# Design review: a minibinder against ribosomal protein bS6

The target was bacterial small ribosomal subunit protein bS6.

Target sequence: MKAYECMVLVDPTFNEADVEKIIVKVEEQIQKSGNVLDTTNRWGKRKLSYEIKKVNEAYYVLFNYKANTQFNVELDKSLKFTNGVLRHMIIASYVEKKKAPAKAMQAM

Starting binder: SEEDRIQAYIYHDYVWIFVGGEILQFDVYTDPAEIARHLARHVRPAVARRFVARLAPRMERRRRELAAAQ

Structure prediction before any mutation:
Amino acid sequence: MKAYECMVLVDPTFNEADVEKIIVKVEEQIQKSGNVLDTTNRWGKRKLSYEIKKVNEAYYVLFNYKANTQFNVELDKSLKFTNGVLRHMIIASYVEKKKAPAKAMQAM
Amino acid sequence: SEEDRIQAYIYHDYVWIFVGGEILQFDVYTDPAEIARHLARHVRPAVARRFVARLAPRMERRRRELAAAQ
């Protein structure tokens, strides 16, 4: 298994309960497949550098987990079809390589 | 150098830039000059221009890949 980070940007017009449902869905998908969910970090609303789908902010959530590569294909697909997810990104969270983005985010 | 504090990832058609603890969101169709303008809020303008000069070919390549997949 390898360590990964998944950043998810949620539509800021979704209420708190619907955002939480998305977060729980992702957490359950990770845990259901025998992977390891390390942390879920709710960064909250942050401004976007430009509009995405007519919004200028998003709710950011960072998931740190360990999984195989096959799981990431499934998670990527699931997030593409999840209503309210504006963008997502899955990257390797690994000390051996340059870890600036993930490390910087975690230090926040 | 100051440029080493900027990390950019292209995921699908999105451009994610991490700089100074901030995350900037663009896409591969965004005008590189616009990206440099936003980066200049965090690094010197000359550094922003150099970084974007390196990033723009990566964005163009991704645009070509997306167009070929259509």

All structures and binding effects described here came from prediction, not measurement.

Candidate 1. His12→Lys + Tyr14→Glu changed two neighbouring binder residues. His12 had hydrogen-bonded to target Asp76, while Tyr14 had packed against target Arg87 and hydrogen-bonded to the backbone of target Leu86. With these mutations, predicted binding appeared greatly diminished. No reliable pose emerged, so neither mutation could be singled out.

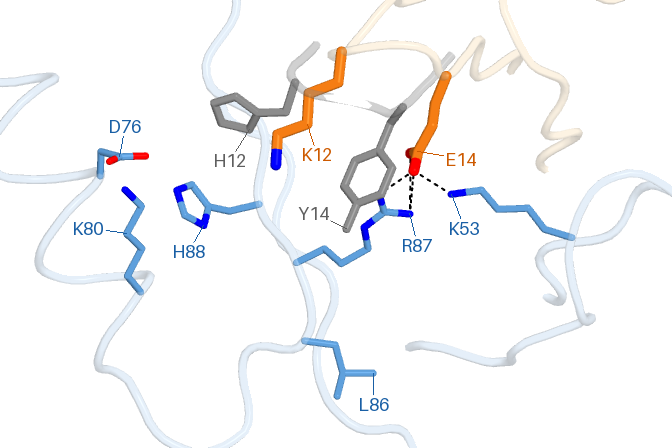
Tyr14→Glu and His12→Lys near target Asp76, Leu86 and Arg87, with old side chains gray, new ones orange and target residues blue. Here and below, any dashes link polar atoms that lie close in one sampled model; the text follows the consensus of the predictions, so the two can differ.

Candidate 2. Tyr14→Arg + Gly21→Asn + Ile23→Thr replaced the same tyrosine, a loop glycine without steady contacts, and an isoleucine lying against target Trp43. The combination was predicted to reduce affinity sharply. Its pose was uncertain, but a positive charge facing target Arg87 was a plausible liability.

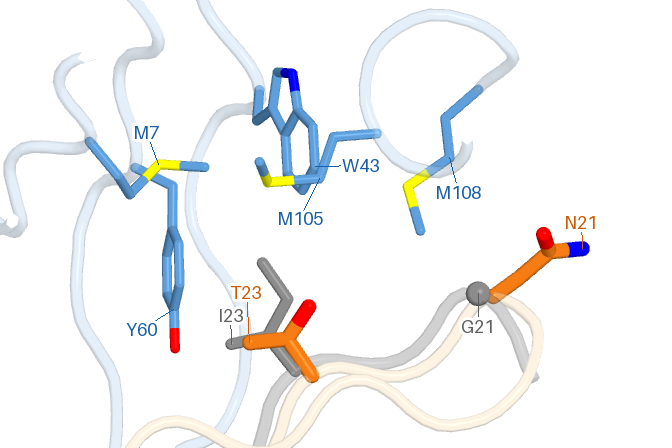
Ile23→Thr and Gly21→Asn overlaid on the baseline pose, with target Met7, Trp43 and Tyr60.

Candidate 3. His12→Lys + Tyr14→Glu + Asp27→Tyr repeated the first pair and also replaced a third-strand residue hydrogen-bonded to target Tyr50. This binder was predicted to grip the target worse than the baseline. The drop was smaller than with the pair alone, but no dependable pose explained why.

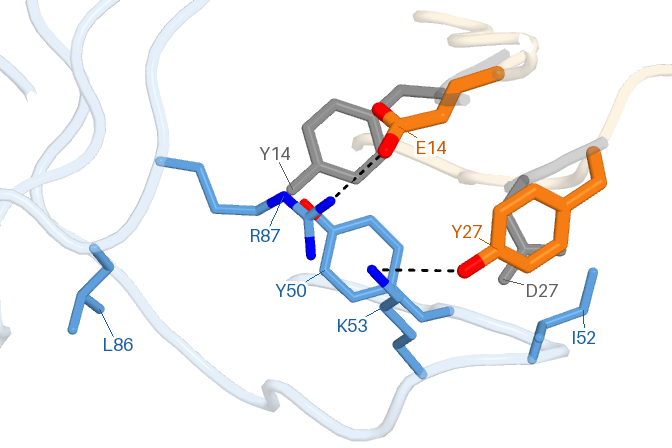
Tyr14→Glu and Asp27→Tyr with target Tyr50, Ile52 and Arg87.

Candidate 4. Tyr9→Arg + Tyr14→Asp + Val15→Ala again replaced Tyr14, along with a first-strand tyrosine resting on target Met89 and Ile91 and a valine grazing target Arg87. When these were introduced into the baseline, predicted binding weakened. The binder could not be placed reliably, though arginine may have suited that hydrophobic patch poorly.

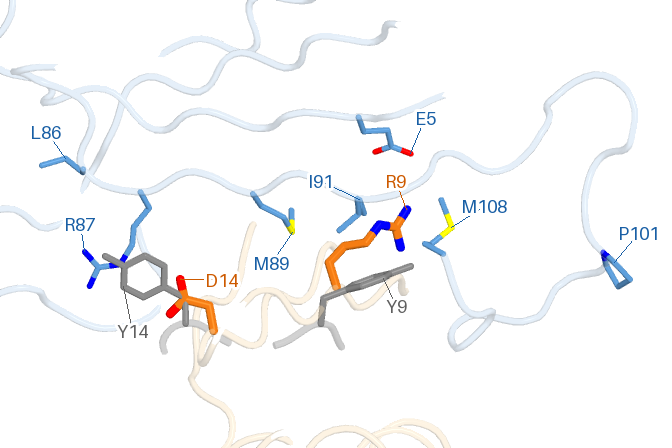
Tyr9→Arg and Tyr14→Asp with target Arg87, Met89 and Ile91.

Candidate 5. Ile6→Val + Tyr14→Glu + Gln25→Leu altered both Tyr14 and Gln25 on the target-facing strands, while Ile6 had no steady partner. Gln25 had packed on target Leu9 and Leu48 and hydrogen-bonded to target Ser49 and Arg87. The set was predicted to help binding and became the baseline. Glu14 formed a salt bridge with target Arg87, Leu25 lightly touched target Leu9, Leu48, Tyr50 and Ile52, and Val6 remained free. The pose shifted, bringing binder Phe18 onto target Met7 and Tyr60 and taking binder Ile23 off target Trp43. Charge pairing and a nonpolar residue in nonpolar surroundings may both have contributed. Glu14 was evidently tolerable here, which cast suspicion on His12→Lys in candidates 1 and 3.

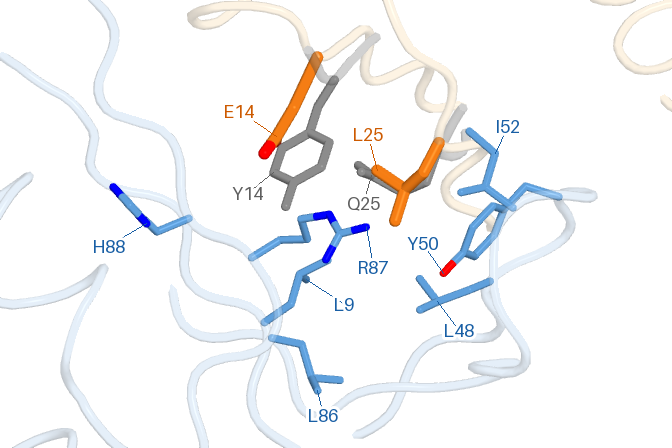
Gln25→Leu and Tyr14→Glu with target Leu9, Leu48, Tyr50, Ile52 and Arg87.

Candidate 6. Glu14→Leu + Leu24→Tyr + Asp27→Glu replaced the partner of target Arg87, a leucine against target Ser49, and an aspartate now without steady contacts. In their presence, modelled binding appeared diminished. Leu14 packed on target Arg87 but could not pair with its charge, the likeliest cost. Tyr24 still met target Ser49 and Glu27 found no partner, while a shifted pose took binder Phe18 off target Met7 and Tyr60.

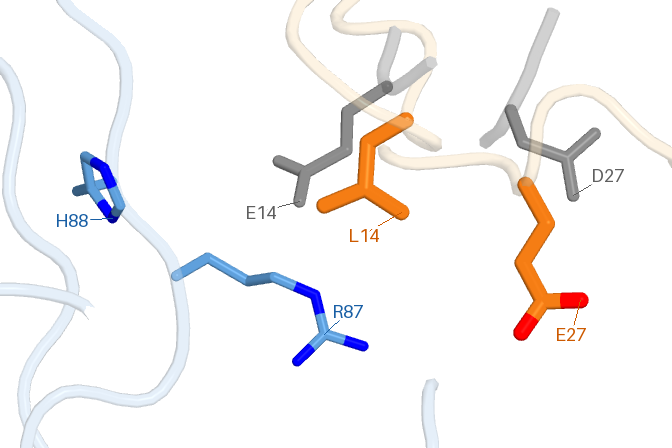
Glu14→Leu and Asp27→Glu with target Arg87 and His88.

Candidate 7. Leu24→Glu + Phe26→Tyr + Arg58→Gln changed the leucine on target Ser49 and two binder residues lacking steady contacts. This variant was computed to reduce affinity. Glu24 stayed on target Ser49, Tyr26 brushed target Tyr50, and Gln58, in the second helix, reached target Lys103. The pose moved and binder Tyr9 left target Met7, but the contacts offered no clear explanation.

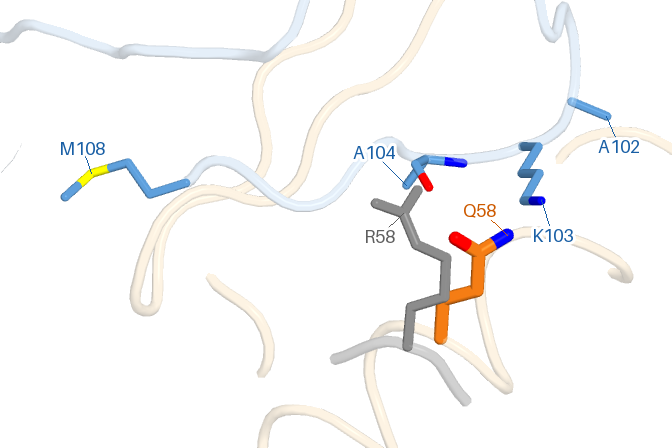
Arg58→Gln with target Ala102, Lys103, Ala104 and Met108.

Candidate 8. Trp16→Tyr + Glu22→Gln + Arg58→Asp replaced a second-strand tryptophan covering target Leu9, Arg87, His88 and Met89, a glutamate salt-bridged to target Lys47, and the uninvolved Arg58. The binder's predicted grip became far worse. No trustworthy pose was found; a smaller ring and a lost charge pair were both plausible causes.

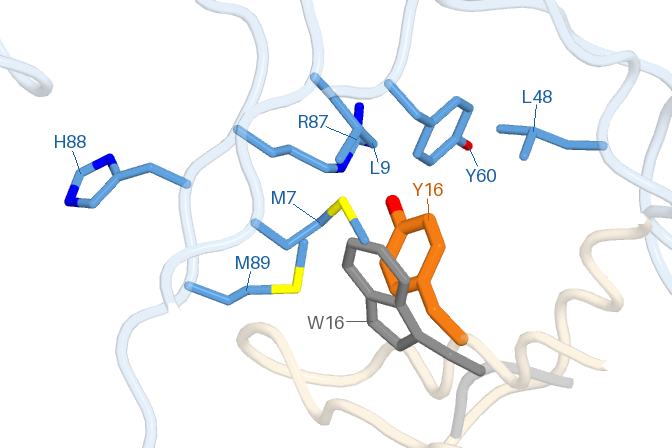
Trp16→Tyr with target Leu9, Arg87, His88 and Met89.

Candidate 9. Ala8→Tyr + Phe18→Leu + Arg41→Glu changed two binder residues without steady contacts and a phenylalanine packed against target Met7, Tyr60 and Met89. Introducing them greatly weakened predicted binding. Leu18 only grazed target Tyr60, Tyr8 reached target Gln106, and Glu41 stayed clear. In the shifted pose, binder Glu22 also lost its salt bridge to target Lys47. Leucine probably covered the methionines less well than the ring had.

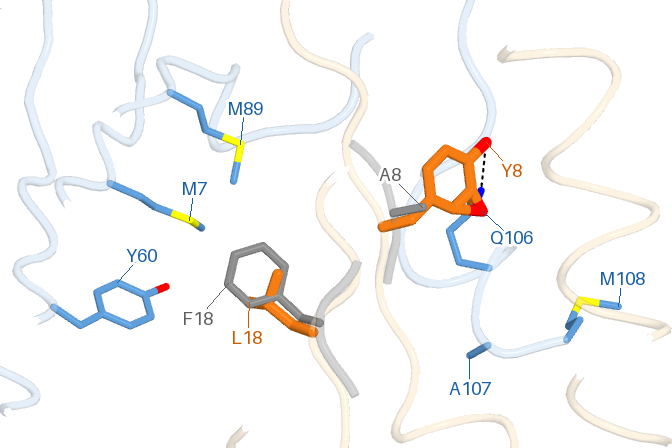
Phe18→Leu and Ala8→Tyr with target Met7, Tyr60, Met89 and Gln106.

Candidate 10. Tyr11→Asn + Glu34→Phe + Phe51→Asn altered the binder's first strand and both helices. Only Tyr11 had steady contacts, hydrogen-bonding to target Asp76 and packing on target His88, Met89 and Ile90. The set was predicted to hinder binding severely and gave no reliable pose. Asparagine probably lacked the reach and surface of tyrosine, though losing Phe51 could also have disturbed the fold.

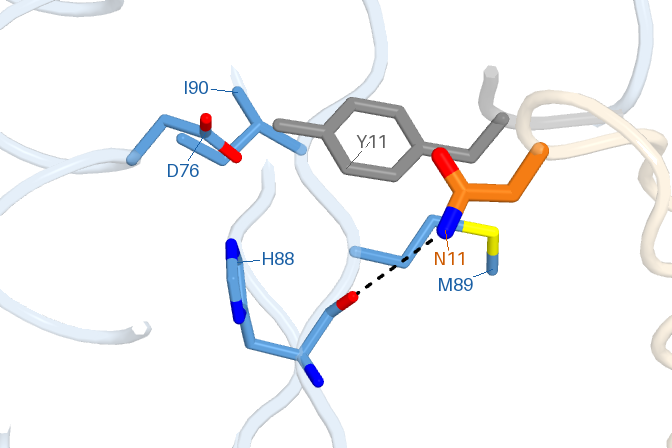
Tyr11→Asn with target Asp76, His88, Met89 and Ile90.

Candidate 11. Tyr11→Ser + Phe18→Tyr + Leu25→Met changed the aromatics on either side of target Met89 and the leucine lightly touching target Leu48 and its neighbours. Predicted binding appeared greatly diminished. The pose was unresolved, but serine would have removed most of the packing surface at binder position 11.

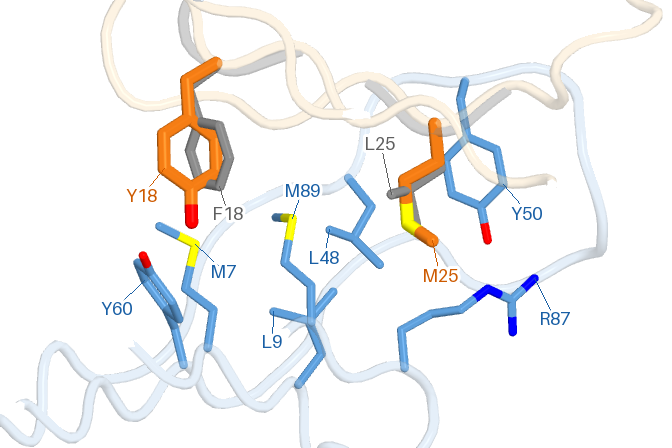
Phe18→Tyr and Leu25→Met overlaid on the baseline pose, with target Met7, Leu48, Tyr60 and Met89.

Candidate 12. Glu14→Asp + Ile23→Leu shortened the acid paired with target Arg87 and reshaped a third-strand residue. Ile23 had packed on target Leu9 and Leu48, with backbone hydrogen bonds to target Lys47 and Ser49. The pair was predicted to enhance affinity and became the baseline. Asp14 kept the salt bridge, and Leu23 packed on target Leu48 and Tyr60 while retaining the backbone bond to target Ser49. Binder Trp16 regained target Met7, which binder Tyr9 and Phe18 both left; Phe18 also left target Tyr60. A better fit may have resulted, but neither mutation was tested alone.

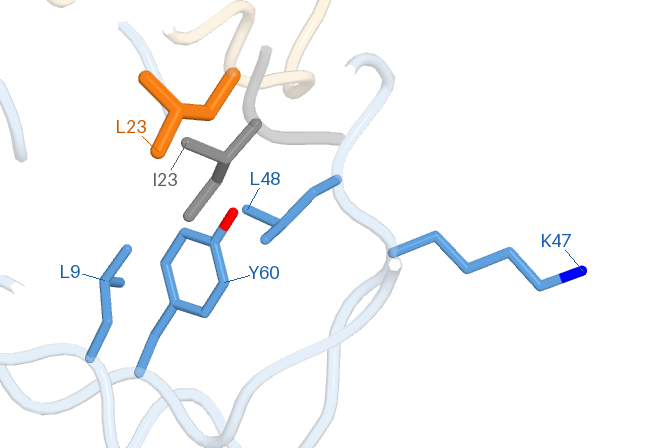
Ile23→Leu with target Leu9, Lys47, Leu48 and Tyr60.

Candidate 13. Tyr11→Glu + Leu23→Phe + Leu24→Lys replaced the tyrosine bonded to target Asp76 and the leucines lying on target Leu48 and Ser49. This binder was predicted to grip far worse, with no credible pose. Glu11 may have been repelled by target Asp76, and Phe23 may have crowded its site.

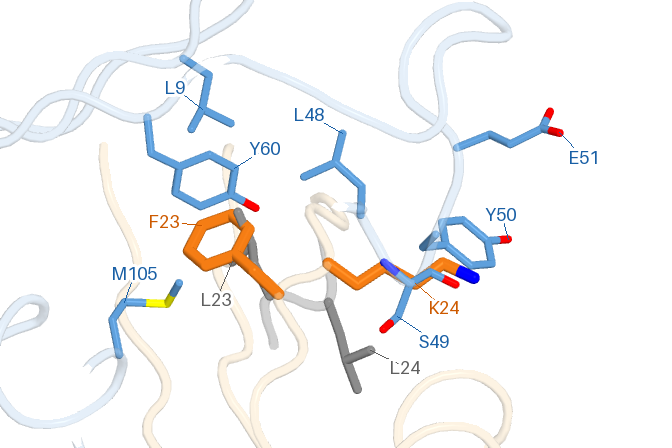
Leu23→Phe and Leu24→Lys overlaid on the baseline pose, with target Leu48, Ser49 and Tyr60.

Candidate 14. Asp14→Lys + Phe18→Tyr + Glu34→His reversed the charge facing target Arg87 and changed a glutamate grazing target Tyr50. Phe18 had by now been packing on target Met89, Pro101, Ala104 and Met105. In the baseline, these mutations greatly weakened computed binding. No pose was dependable, but charge repulsion and a hydroxyl in a nonpolar site were reasonable suspects.

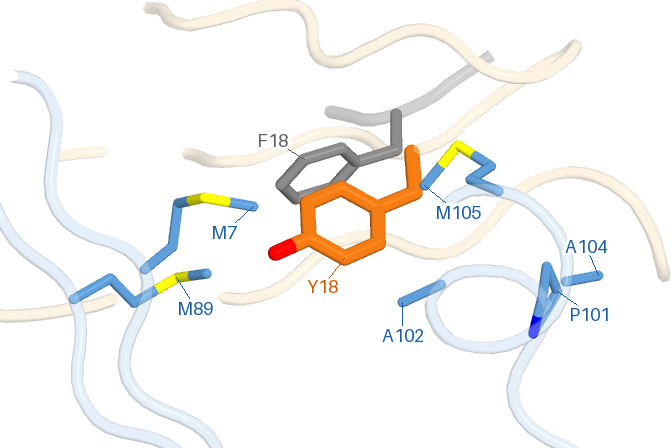
Phe18→Tyr with target Met89, Pro101, Ala104 and Met105.

Candidate 15. Val6→Ile + Gln7→Pro + Tyr9→Glu reworked the binder's opening loop and first strand. Val6 had no steady partner, and Gln7 lay on target Lys99 and Ala104. Tyr9 packed on target Met89, Ile91 and Pro101 and hydrogen-bonded to the backbone of target Lys99. The set was predicted to help binding and became the baseline. Ile6 grazed target Lys99, and Pro7 packed on target Lys99, Ala100 and Ala104. Glu9 still lay on target Met89 and Ile91 and added a salt bridge to target Lys97. Binder Phe18 regained target Met7, and binder Leu23 reached target Leu9. The new charge pair and a stiffer loop could each have contributed.

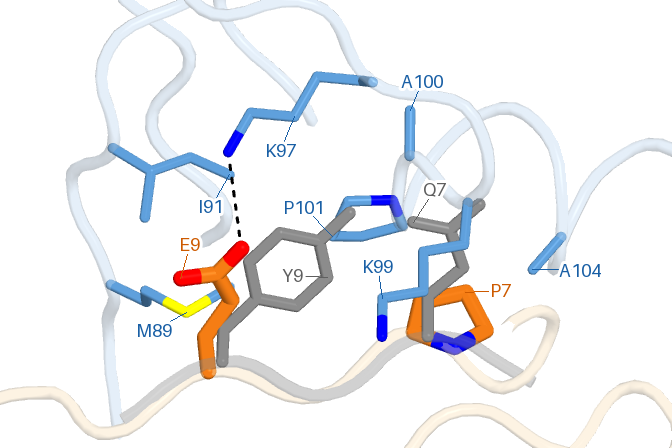
Tyr9→Glu and Gln7→Pro with target Met89, Ile91, Lys97, Lys99 and Ala104.

Candidate 16. Tyr11→Arg + Phe18→Tyr + Gly20→Ile replaced the partner of target Asp76, the ring on target Met7, Met89, Pro101 and Met105, and a loop glycine without steady contacts. Predicted binding appeared sharply diminished, and the pose was uncertain. Besides altering both aromatics, the set may have strained the turn by removing its glycine.

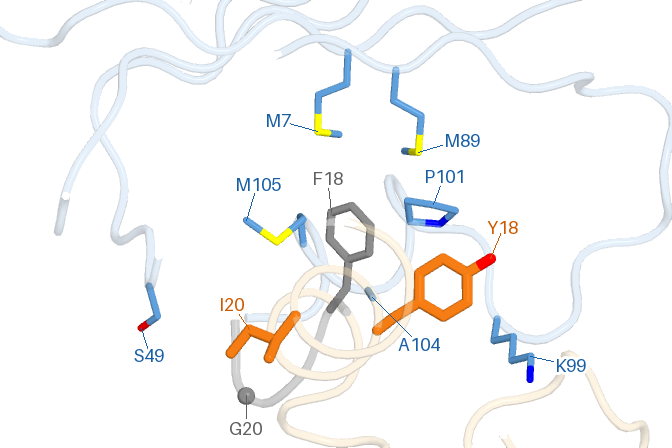
Phe18→Tyr and Gly20→Ile overlaid on the baseline pose, with target Met7, Met89, Pro101 and Met105.

Candidate 17. Tyr11→Arg + Phe18→Leu changed only those two aromatics, which shared target Met89. The pair was predicted to reduce affinity greatly and gave no reliable pose. At least one ring therefore seemed important, and any attraction between Arg11 and target Asp76 was apparently not enough to compensate.

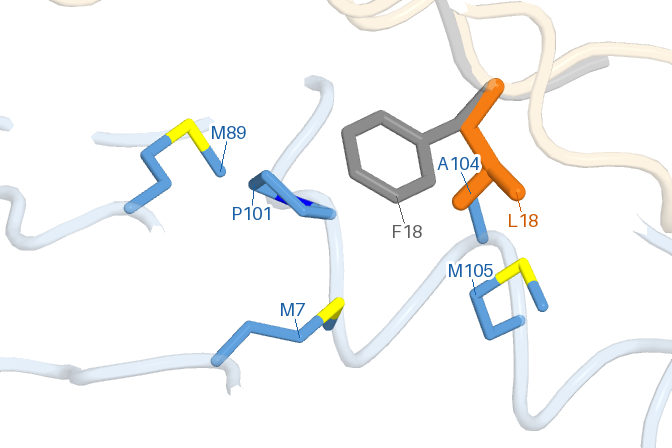
Phe18→Leu overlaid on the baseline pose, with target Met7, Met89, Pro101 and Met105.

Candidate 15 was the best design, with a confidently modelled interface and far better predicted binding than the start. It carried Gln7→Pro + Tyr9→Glu + Tyr14→Asp + Ile23→Leu + Gln25→Leu, with position 6 back to isoleucine.

Final binder: SEEDRIPAEIYHDDVWIFVGGELLLFDVYTDPAEIARHLARHVRPAVARRFVARLAPRMERRRRELAAAQ

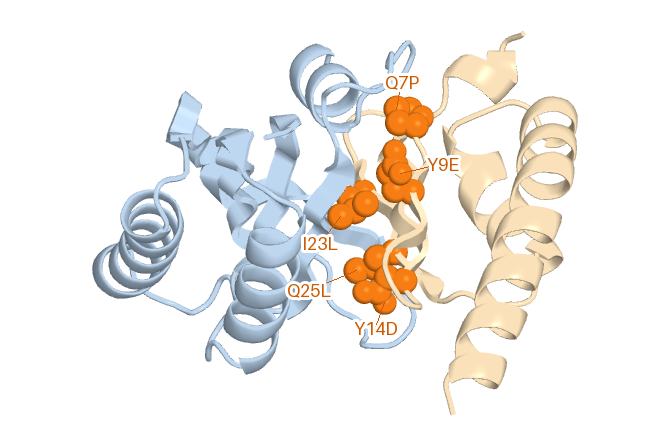
The final complex, with the target pale blue, the binder pale orange and side chains differing from the start as orange spheres.

The predictions favored three binder aromatics around target Met89: Tyr11, which also bonded to target Asp76; Trp16, which extended over target Met7, Leu9 and Arg87; and Phe18, which reached target Pro101 and Met105. Every candidate that replaced one was predicted to bind far worse, although always alongside other mutations. Keeping binder His12 against target Asp76 was also favored.

Around that core, the preferred designs placed acids at binder positions 14 and 9, paired with target Arg87 and Lys97, and proline at position 7 against target Lys99, Ala100 and Ala104. Leucines at binder positions 23 and 25 packed on target Leu48 while their backbones hydrogen-bonded to target Ser49 and, for Leu25, Glu51. The predictions argued against positive charge at binder positions 9, 12 and 14, small or charged residues at 11, a smaller ring at 16, and leucine or tyrosine at 18.